The target is UPF0102 protein NCTC12858_00474, from Porphyromonadaceae.

Target sequence: MARHNLLGERGEEAARNLLQAKGYRLLECNWVWSSKEIDIICQDHSYIVFVEVKTRTEGTAFSAHKAIDRQKIYNIVVAANHYIRTSGTSLRVRYDIVDVIAHTDGTLTLNHTEAAFHPPMMRQTYRALHHRSRNKNK

Starting binder sequence: MFKKLKNEDDVYELIMAGLGEAFKEGNENAIKDFIEEYNKNYPDLKVDFSGLFDDEEFDFSIDEIFEIMDKLYIKIMIKLDKQQ

Predicted structure:
Amino acid sequence: MARHNLLGERGEEAARNLLQAKGYRLLECNWVWSSKEIDIICQDHSYIVFVEVKTRTEGTAFSAHKAIDRQKIYNIVVAANHYIRTSGTSLRVRYDIVDVIAHTDGTLTLNHTEAAFHPPMMRQTYRALHHRSRNKNK
Amino acid sequence: MFKKLKNEDDVYELIMAGLGEAFKEGNENAIKDFIEEYNKNYPDLKVDFSGLFDDEEFDFSIDEIFEIMDKLYIKIMIKLDKQQ
Repeated sequence: MARHNLLGERGEEAARNLLQAKGYRLLECNWVWSSKEIDIICQDHSYIVFVEVKTRTEGTAFSAHKAIDRQKIYNIVVAANHYIRTSGTSLRVRYDIVDVIAHTDGTLTLNHTEAAFHPPMMRQTYRALHHRSRNKNK
Repeated sequence: MFKKLKNEDDVYELIMAGLGEAFKEGNENAIKDFIEEYNKNYPDLKVDFSGLFDDEEFDFSIDEIFEIMDKLYIKIMIKLDKQQ
């Protein structure tokens, strides 16, 4: 097991509670494939949502522009693609981040960013271009 | 990893697996190494990736890597469809 602390567990629990309060349906928690972990997999209407929970203490790096670990994003995208393929879901895909700030008084502040990053659109981009350039009478 | 490419899924899997290693390093050389190996293993589907990214940029953002993946996917699929 990777090194965990009680703060991280509190942050993930708070994030799950936040998402459920918004009406999301939880599908998986701490789902692992090929040594890659997705903190929360849930459904929001027509979206399957892969959620990364980031917990930090008050006064630490609050600069949002530096936040996303490239390795972590890659791992989430790869694991999510495996989940999508094996589950057979036709839902649209979304990747969210829940930031959790632990204050010195023991309270937590949560900030939920929907669609925090966008996966490659590969098939959709190609089919749009192929459709425009296609000529059946060639 | 360098299986025969038959369809969209094969190309998708190739790009995710191949650029996954380059993505972890986030540098131009790892991406160039993948492209060279791709062209070596698929001589009838070679693609030109010159100008795919800015040589002066050392660190690629997440969105830049995803853009490279999309461009590579499109280039390969155009070639693959022409073989049919």

All structures are computed, and the effect of each sequence change is inferred from a model's assessment of the interface rather than measured.

## Trial 1: E8Y, I15Q, M16L, I74F

The starting binder, the first baseline, has no reliably modelled position on the target, so its residues have no assignable contacts. E8Y, I15Q and M16L alter its first helix, and I74F its third. Together they are predicted to weaken binding. The variant also lacks a dependable placement, and the baseline stays.

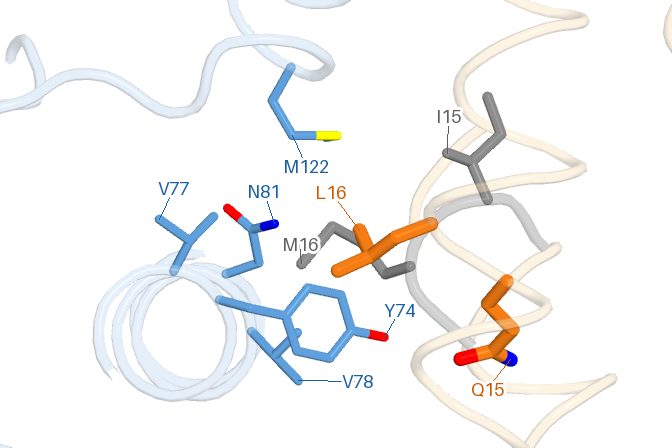
Binder substitutions M16L and I15Q with target Y74, V77, V78, N81 and M122; old side chains are gray, new ones orange and target residues blue. Throughout, dashed lines are the polar contacts of just the one model drawn; the description keeps to bonds found in a majority of the models.

## Trial 2: E13Q, I62V, M69D, D81N

E13Q neutralizes an acid in the binder's first helix. In the third, I62V removes a methyl group, M69D adds a charge and D81N removes one. Predicted affinity is lower. Docking remains uncertain, no substitution can be singled out, and the set is dropped.

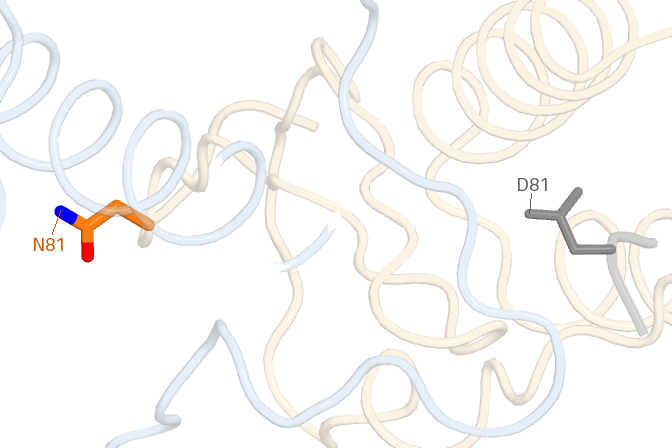
Binder substitution D81N, with no target residue close enough to draw.

## Trial 3: A17V

A17V puts a branched side chain into the binder's first helix. It is expected to reduce affinity and is discarded. Valine generally suits helices less well than alanine, but there is no trustworthy complex to support that explanation.

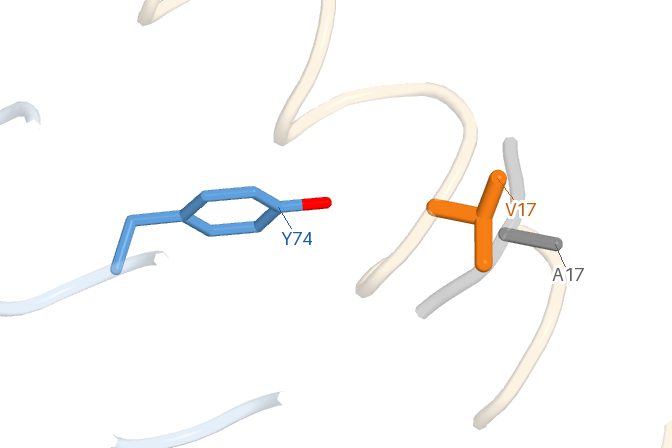
Binder substitution A17V with target Y74.

## Trial 4: Y73L

Y73L exchanges a phenol ring in the binder's third helix for a smaller aliphatic group. The substitution is predicted to be damaging, so tyrosine stays. The binder's position is still unresolved, leaving the cause unknown.

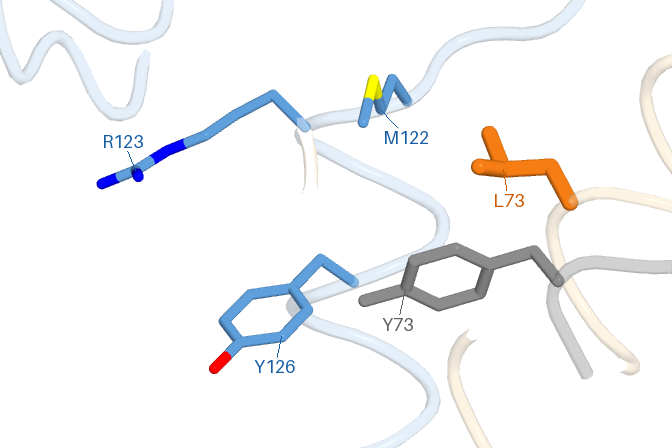
Binder substitution Y73L with target M122, R123 and Y126.

## Trial 5: K79L

K79L removes a positive charge near the end of the binder's third helix. It is predicted to be tolerated, with essentially no change. The leucine finds no lasting partner on the target, which may explain the indifference, and it is not adopted.

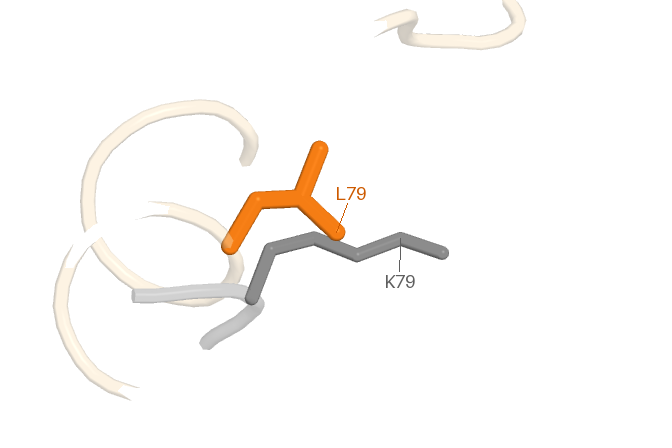
Binder substitution K79L, with no target residue within drawing range.

## Trial 6: M16F, K24V, E25F, Y73W

M16F, K24V and E25F make the binder's first helix more hydrophobic, while Y73W enlarges a ring in the third. The combination is predicted to weaken binding and is set aside. The extra nonpolar surface yields no well-defined complex.

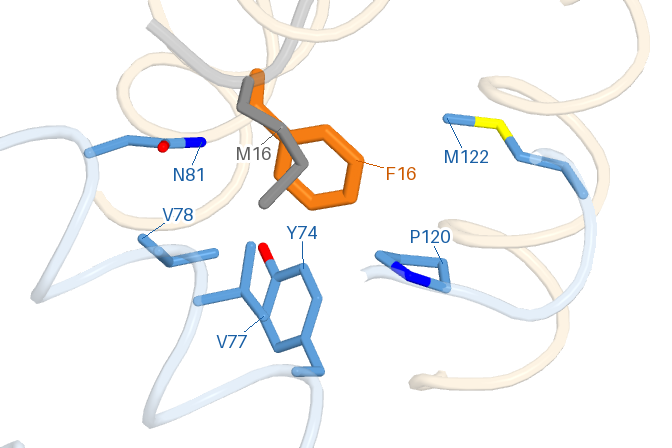
Binder substitution M16F, overlaid near target Y74, V77, V78, N81, P120 and M122.

## Trial 7: F23Q, M69K, Y73F

F23Q in the binder's first helix and M69K in its third replace nonpolar side chains with polar ones, and Y73F removes a hydroxyl. Affinity is expected to fall. With no reliable contacts to interpret, the loss goes unexplained, and the baseline stands.

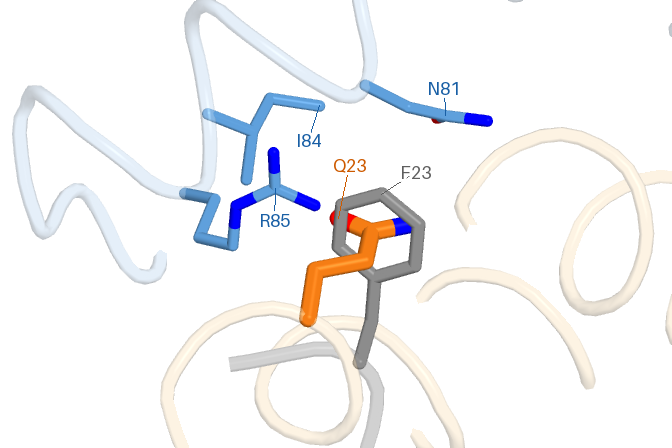
Binder substitution F23Q, overlaid near target N81, I84 and R85.

## Trial 8: M16H

M16H replaces a flexible, nonpolar side chain in the binder's first helix with a polar ring. Predicted affinity is lower, and the placement stays uncertain. Methionine is kept, although histidine is the only replacement tested here in isolation.

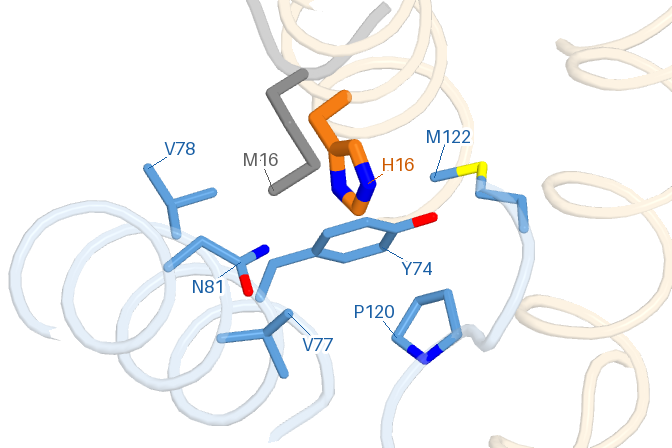
Binder substitution M16H with target Y74, V77, V78, N81, P120 and M122.

## Trial 9: E8Y

E8Y returns alone, trading an acid early in the binder's first helix for an aromatic ring. It is expected to reduce affinity and is not retained. It may therefore have contributed to the result of trial 1, though neither model shows how.

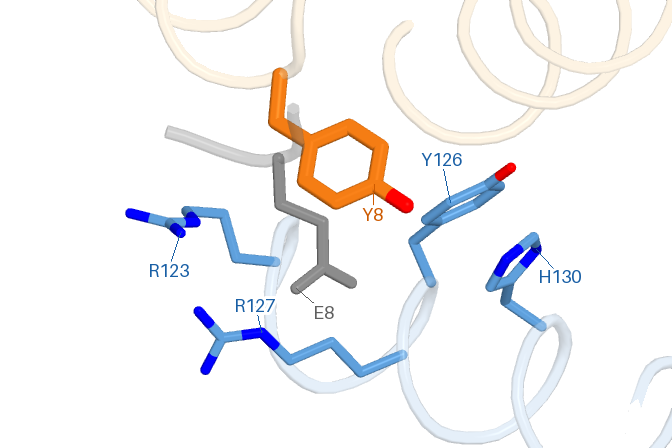
Binder substitution E8Y with target R123, Y126, R127 and H130.

## Trial 10: N7T, I62V, E67K

N7T changes a loop residue just before the binder's first helix. In the third helix, I62V trims a side chain and E67K reverses a charge. None of the old residues has an assignable contact.

The set is predicted to strengthen binding greatly and becomes the baseline. The binder now docks in a defined position, with V62 against target R70 and I73, while T7 and K67 make no persistent contact. Valine may fit well between the arginine's aliphatic stem and the isoleucine. However, I62V was also part of the unfavorable set in trial 2, so it cannot take sole credit.

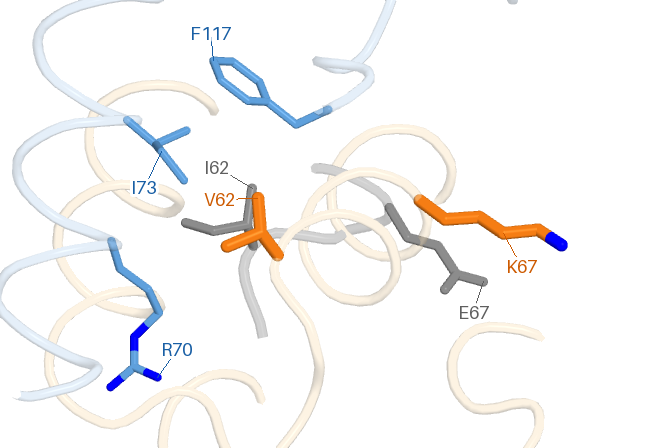
Binder substitutions I62V and E67K with target R70, I73 and F117.

## Trial 11: E21P, E28K, F49E, Y73L

E21P in the binder's first helix, E28K in its second and F49E in a loop all replace residues without stable target contacts. Y73L removes a ring lying against target M122, R123 and Y126.

Predicted affinity is higher, and all four enter the baseline. None of the new residues touches the target consistently, but the interface shifts. Binder Y12 now rests on target P120 and M121 and hydrogen-bonds to the P120 backbone. Meanwhile, binder E8 loses a salt bridge to target R127, and binder I15 and M16 leave target M122.

The gain may come from this reseating against the target's loop. Y73L alone was unfavorable in trial 4, so either its effect depends on context or its companions outweigh it.

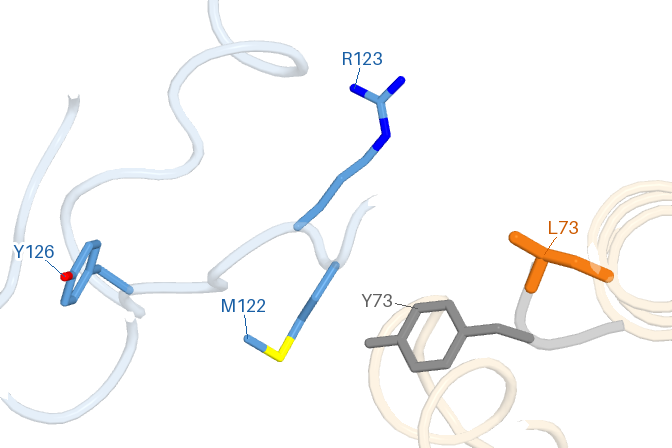
Binder substitution Y73L with target M122, R123 and Y126.

## Trial 12: P21Y, G26S, D70N

P21Y changes a binder position with no regular target partner. G26S adds a side chain to a loop glycine that grazes target R70, and D70N neutralizes a third-helix residue resting on target P120.

The combination is expected to reduce affinity sharply and is discarded. Binder N70 still meets P120, S26 packs against and hydrogen-bonds to target R70, and binder L19 reaches target Y74. However, the backbones of binder F23 and K24 lose their hydrogen bonds to R70, and K24 leaves target Q71. Serine may draw the arginine away from a better arrangement at the end of the first helix, though the other substitutions could also be responsible.

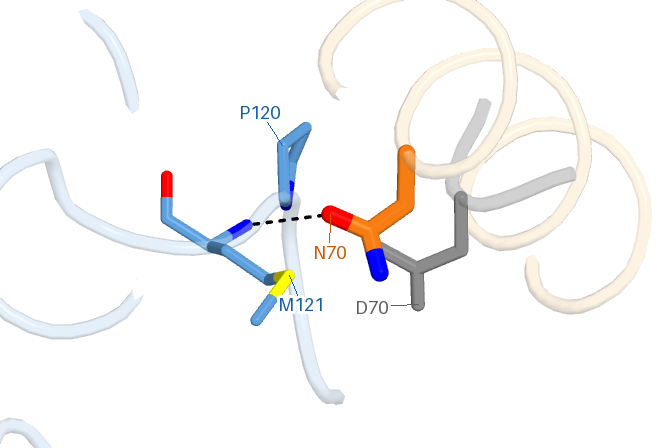
Binder substitution D70N with target P120 and M121.

## Trial 13: E13R, F23L, F66I

E13R reverses the charge of a binder residue salt-bridged to target R85. F23L replaces a ring lying on target R70 and Y74. F66I replaces another, nestled against target I73 and the loop from F117 to P120.

These substitutions are predicted to be severely damaging, and the baseline is unchanged. The variant has no dependable placement. Repulsion between arginines and the loss of broad aromatic surfaces are both plausible causes, but they cannot be separated.

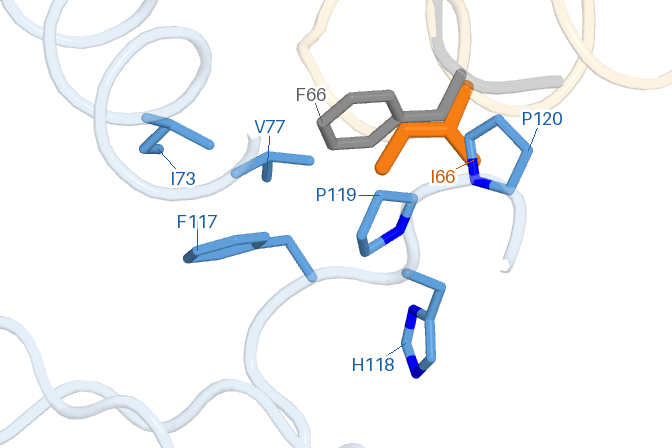
Binder substitution F66I, overlaid near target I73, V77 and F117 to P120.

## Trial 14: I78E

I78E puts an acid into the binder's third helix, where isoleucine makes no sustained target contact. It is expected to enhance affinity and joins the baseline. E78 only brushes target Y126, but binder D81, a turn further along, gains a hydrogen bond to that tyrosine. A polar residue may suit this edge of the interface better, with the benefit arising indirectly.

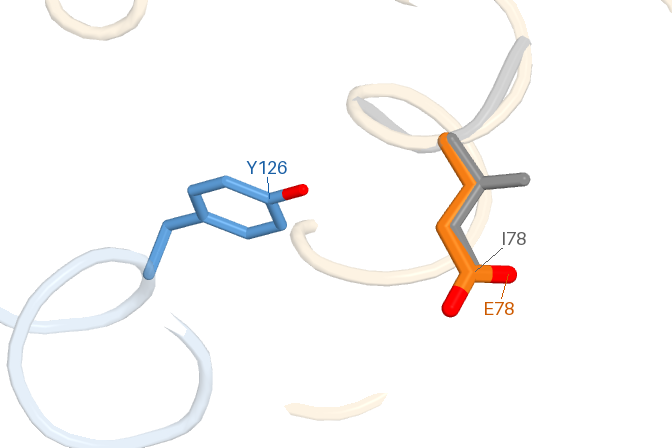
Binder substitution I78E, overlaid near target Y126.

## Trial 15: G26E, D63L, F66A

G26E alters the binder glycine beside target R70. D63L replaces an aspartate that leans on target F117 and hydrogen-bonds to both the backbone and side chain of H118. F66A removes the ring lodged between that loop and target I73.

Predicted affinity is far lower, the defined docking is lost, and the set is dropped. Leucine's side chain cannot hydrogen-bond and alanine cannot fill a ring's space, so the hold on the loop probably suffers. Losing the flexible glycine may add to the cost.

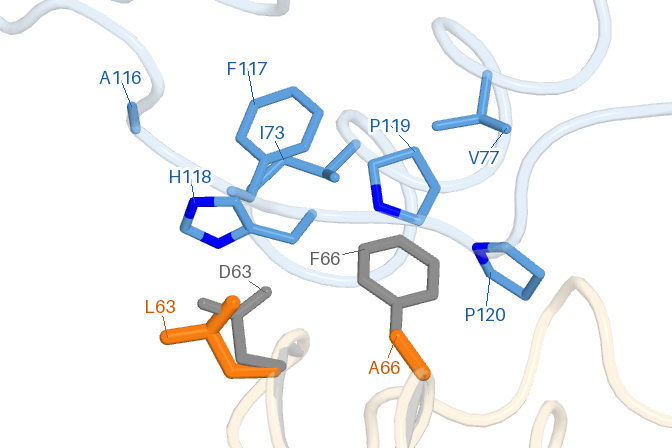
Binder substitutions F66A and D63L, overlaid near target I73, V77 and A116 to P120.

## Trial 16: Y12R, F23L, D59N, I74L

Y12R replaces a binder tyrosine that hydrogen-bonds to target N81 and the P120 backbone, and also lies against M121 and M122. F23L again removes the ring on target R70 and Y74. D59N neutralizes a loop aspartate salt-bridged to target K66 and R70, and I74L reshapes a contact with target L129.

The set is predicted to weaken binding drastically and is not kept. No reliable complex remains. The loss likely reflects disruption of several anchors at once, with no single substitution identifiable as the cause.

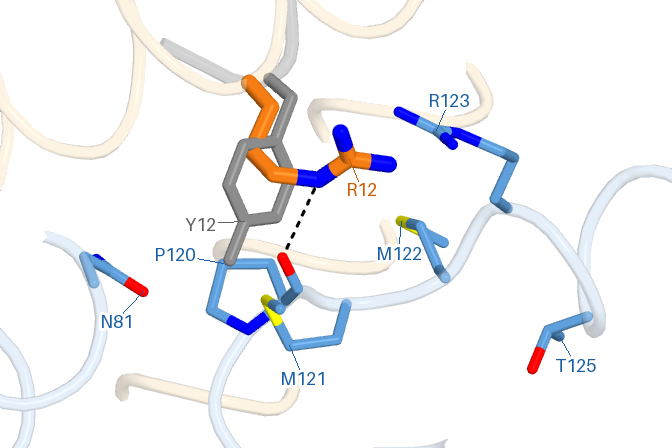
Binder substitution Y12R with target N81, P120 to R123 and T125.

## Trial 17: A17V

A17V is tried again, now on a baseline where the binder's alanine lightly touches target Y74. Unlike in trial 3, it is predicted to be roughly neutral, and the baseline stays. Valine likewise only skims Y74, while binder M77 and D81 lose their contacts with target Y126. Those contacts thus appear dispensable here, which cautions against crediting the gain in trial 14 to the D81 hydrogen bond alone.

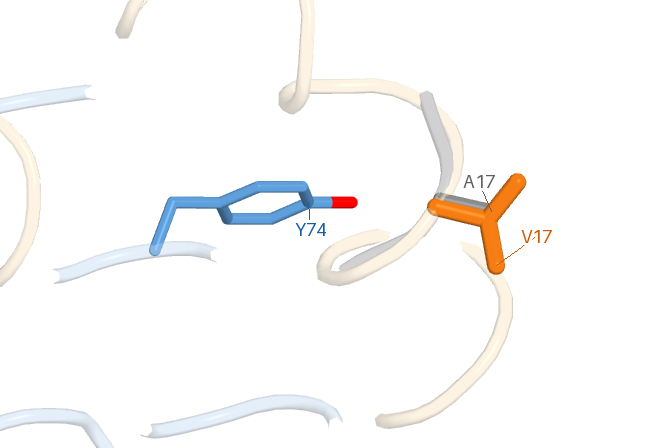
Binder substitution A17V beside target Y74.

## What the predictions favor

The best design comes from trial 14 and carries N7T, E21P, E28K, F49E, I62V, E67K, Y73L and I78E. Its interface is confidently modelled, and its predicted affinity is far above that of the start.

Final binder sequence: MFKKLKTEDDVYELIMAGLGPAFKEGNKNAIKDFIEEYNKNYPDLKVDESGLFDDEEFDFSVDEIFKIMDKLLIKIMEKLDKQQ

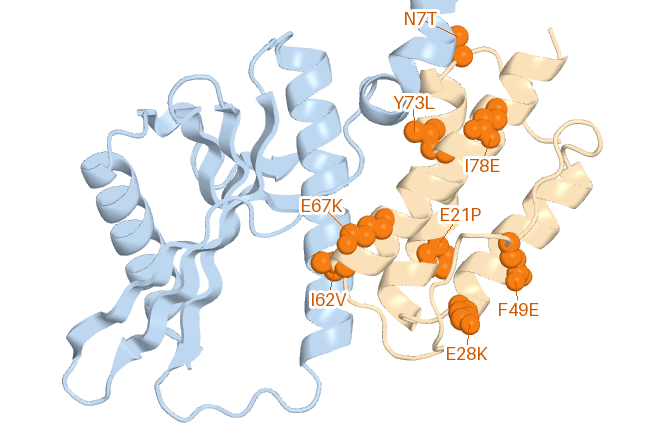
The final complex, with the target pale blue, the binder pale orange and side chains that differ from the start as orange spheres.

The binder's first and third helices carry the interface. The predictions favor aromatic side chains at binder Y12 and F66, against the target loop around P120, and at F23, against target R70 and Y74. Aliphatic residues complete the packing: binder M16 on target Y74, V62 on R70 and I73, M69 on P120, L73 on T125 and I74 on L129.

Acids are favored where the target offers positive charges or hydrogen-bond donors: binder E13 opposite target R85, D59 opposite K66 and R70, and D63 at H118. At the edge, glutamate is preferred to isoleucine at binder position 78. Keeping binder G26 may help preserve the backbone hydrogen bonds from F23 and K24 to target R70.

The models argue against replacing the aromatic anchors, removing or reversing the paired acids, and adding a side chain at binder position 26. These changes were tested only in combination, so the support is stronger for the arrangement as a whole than for any one member.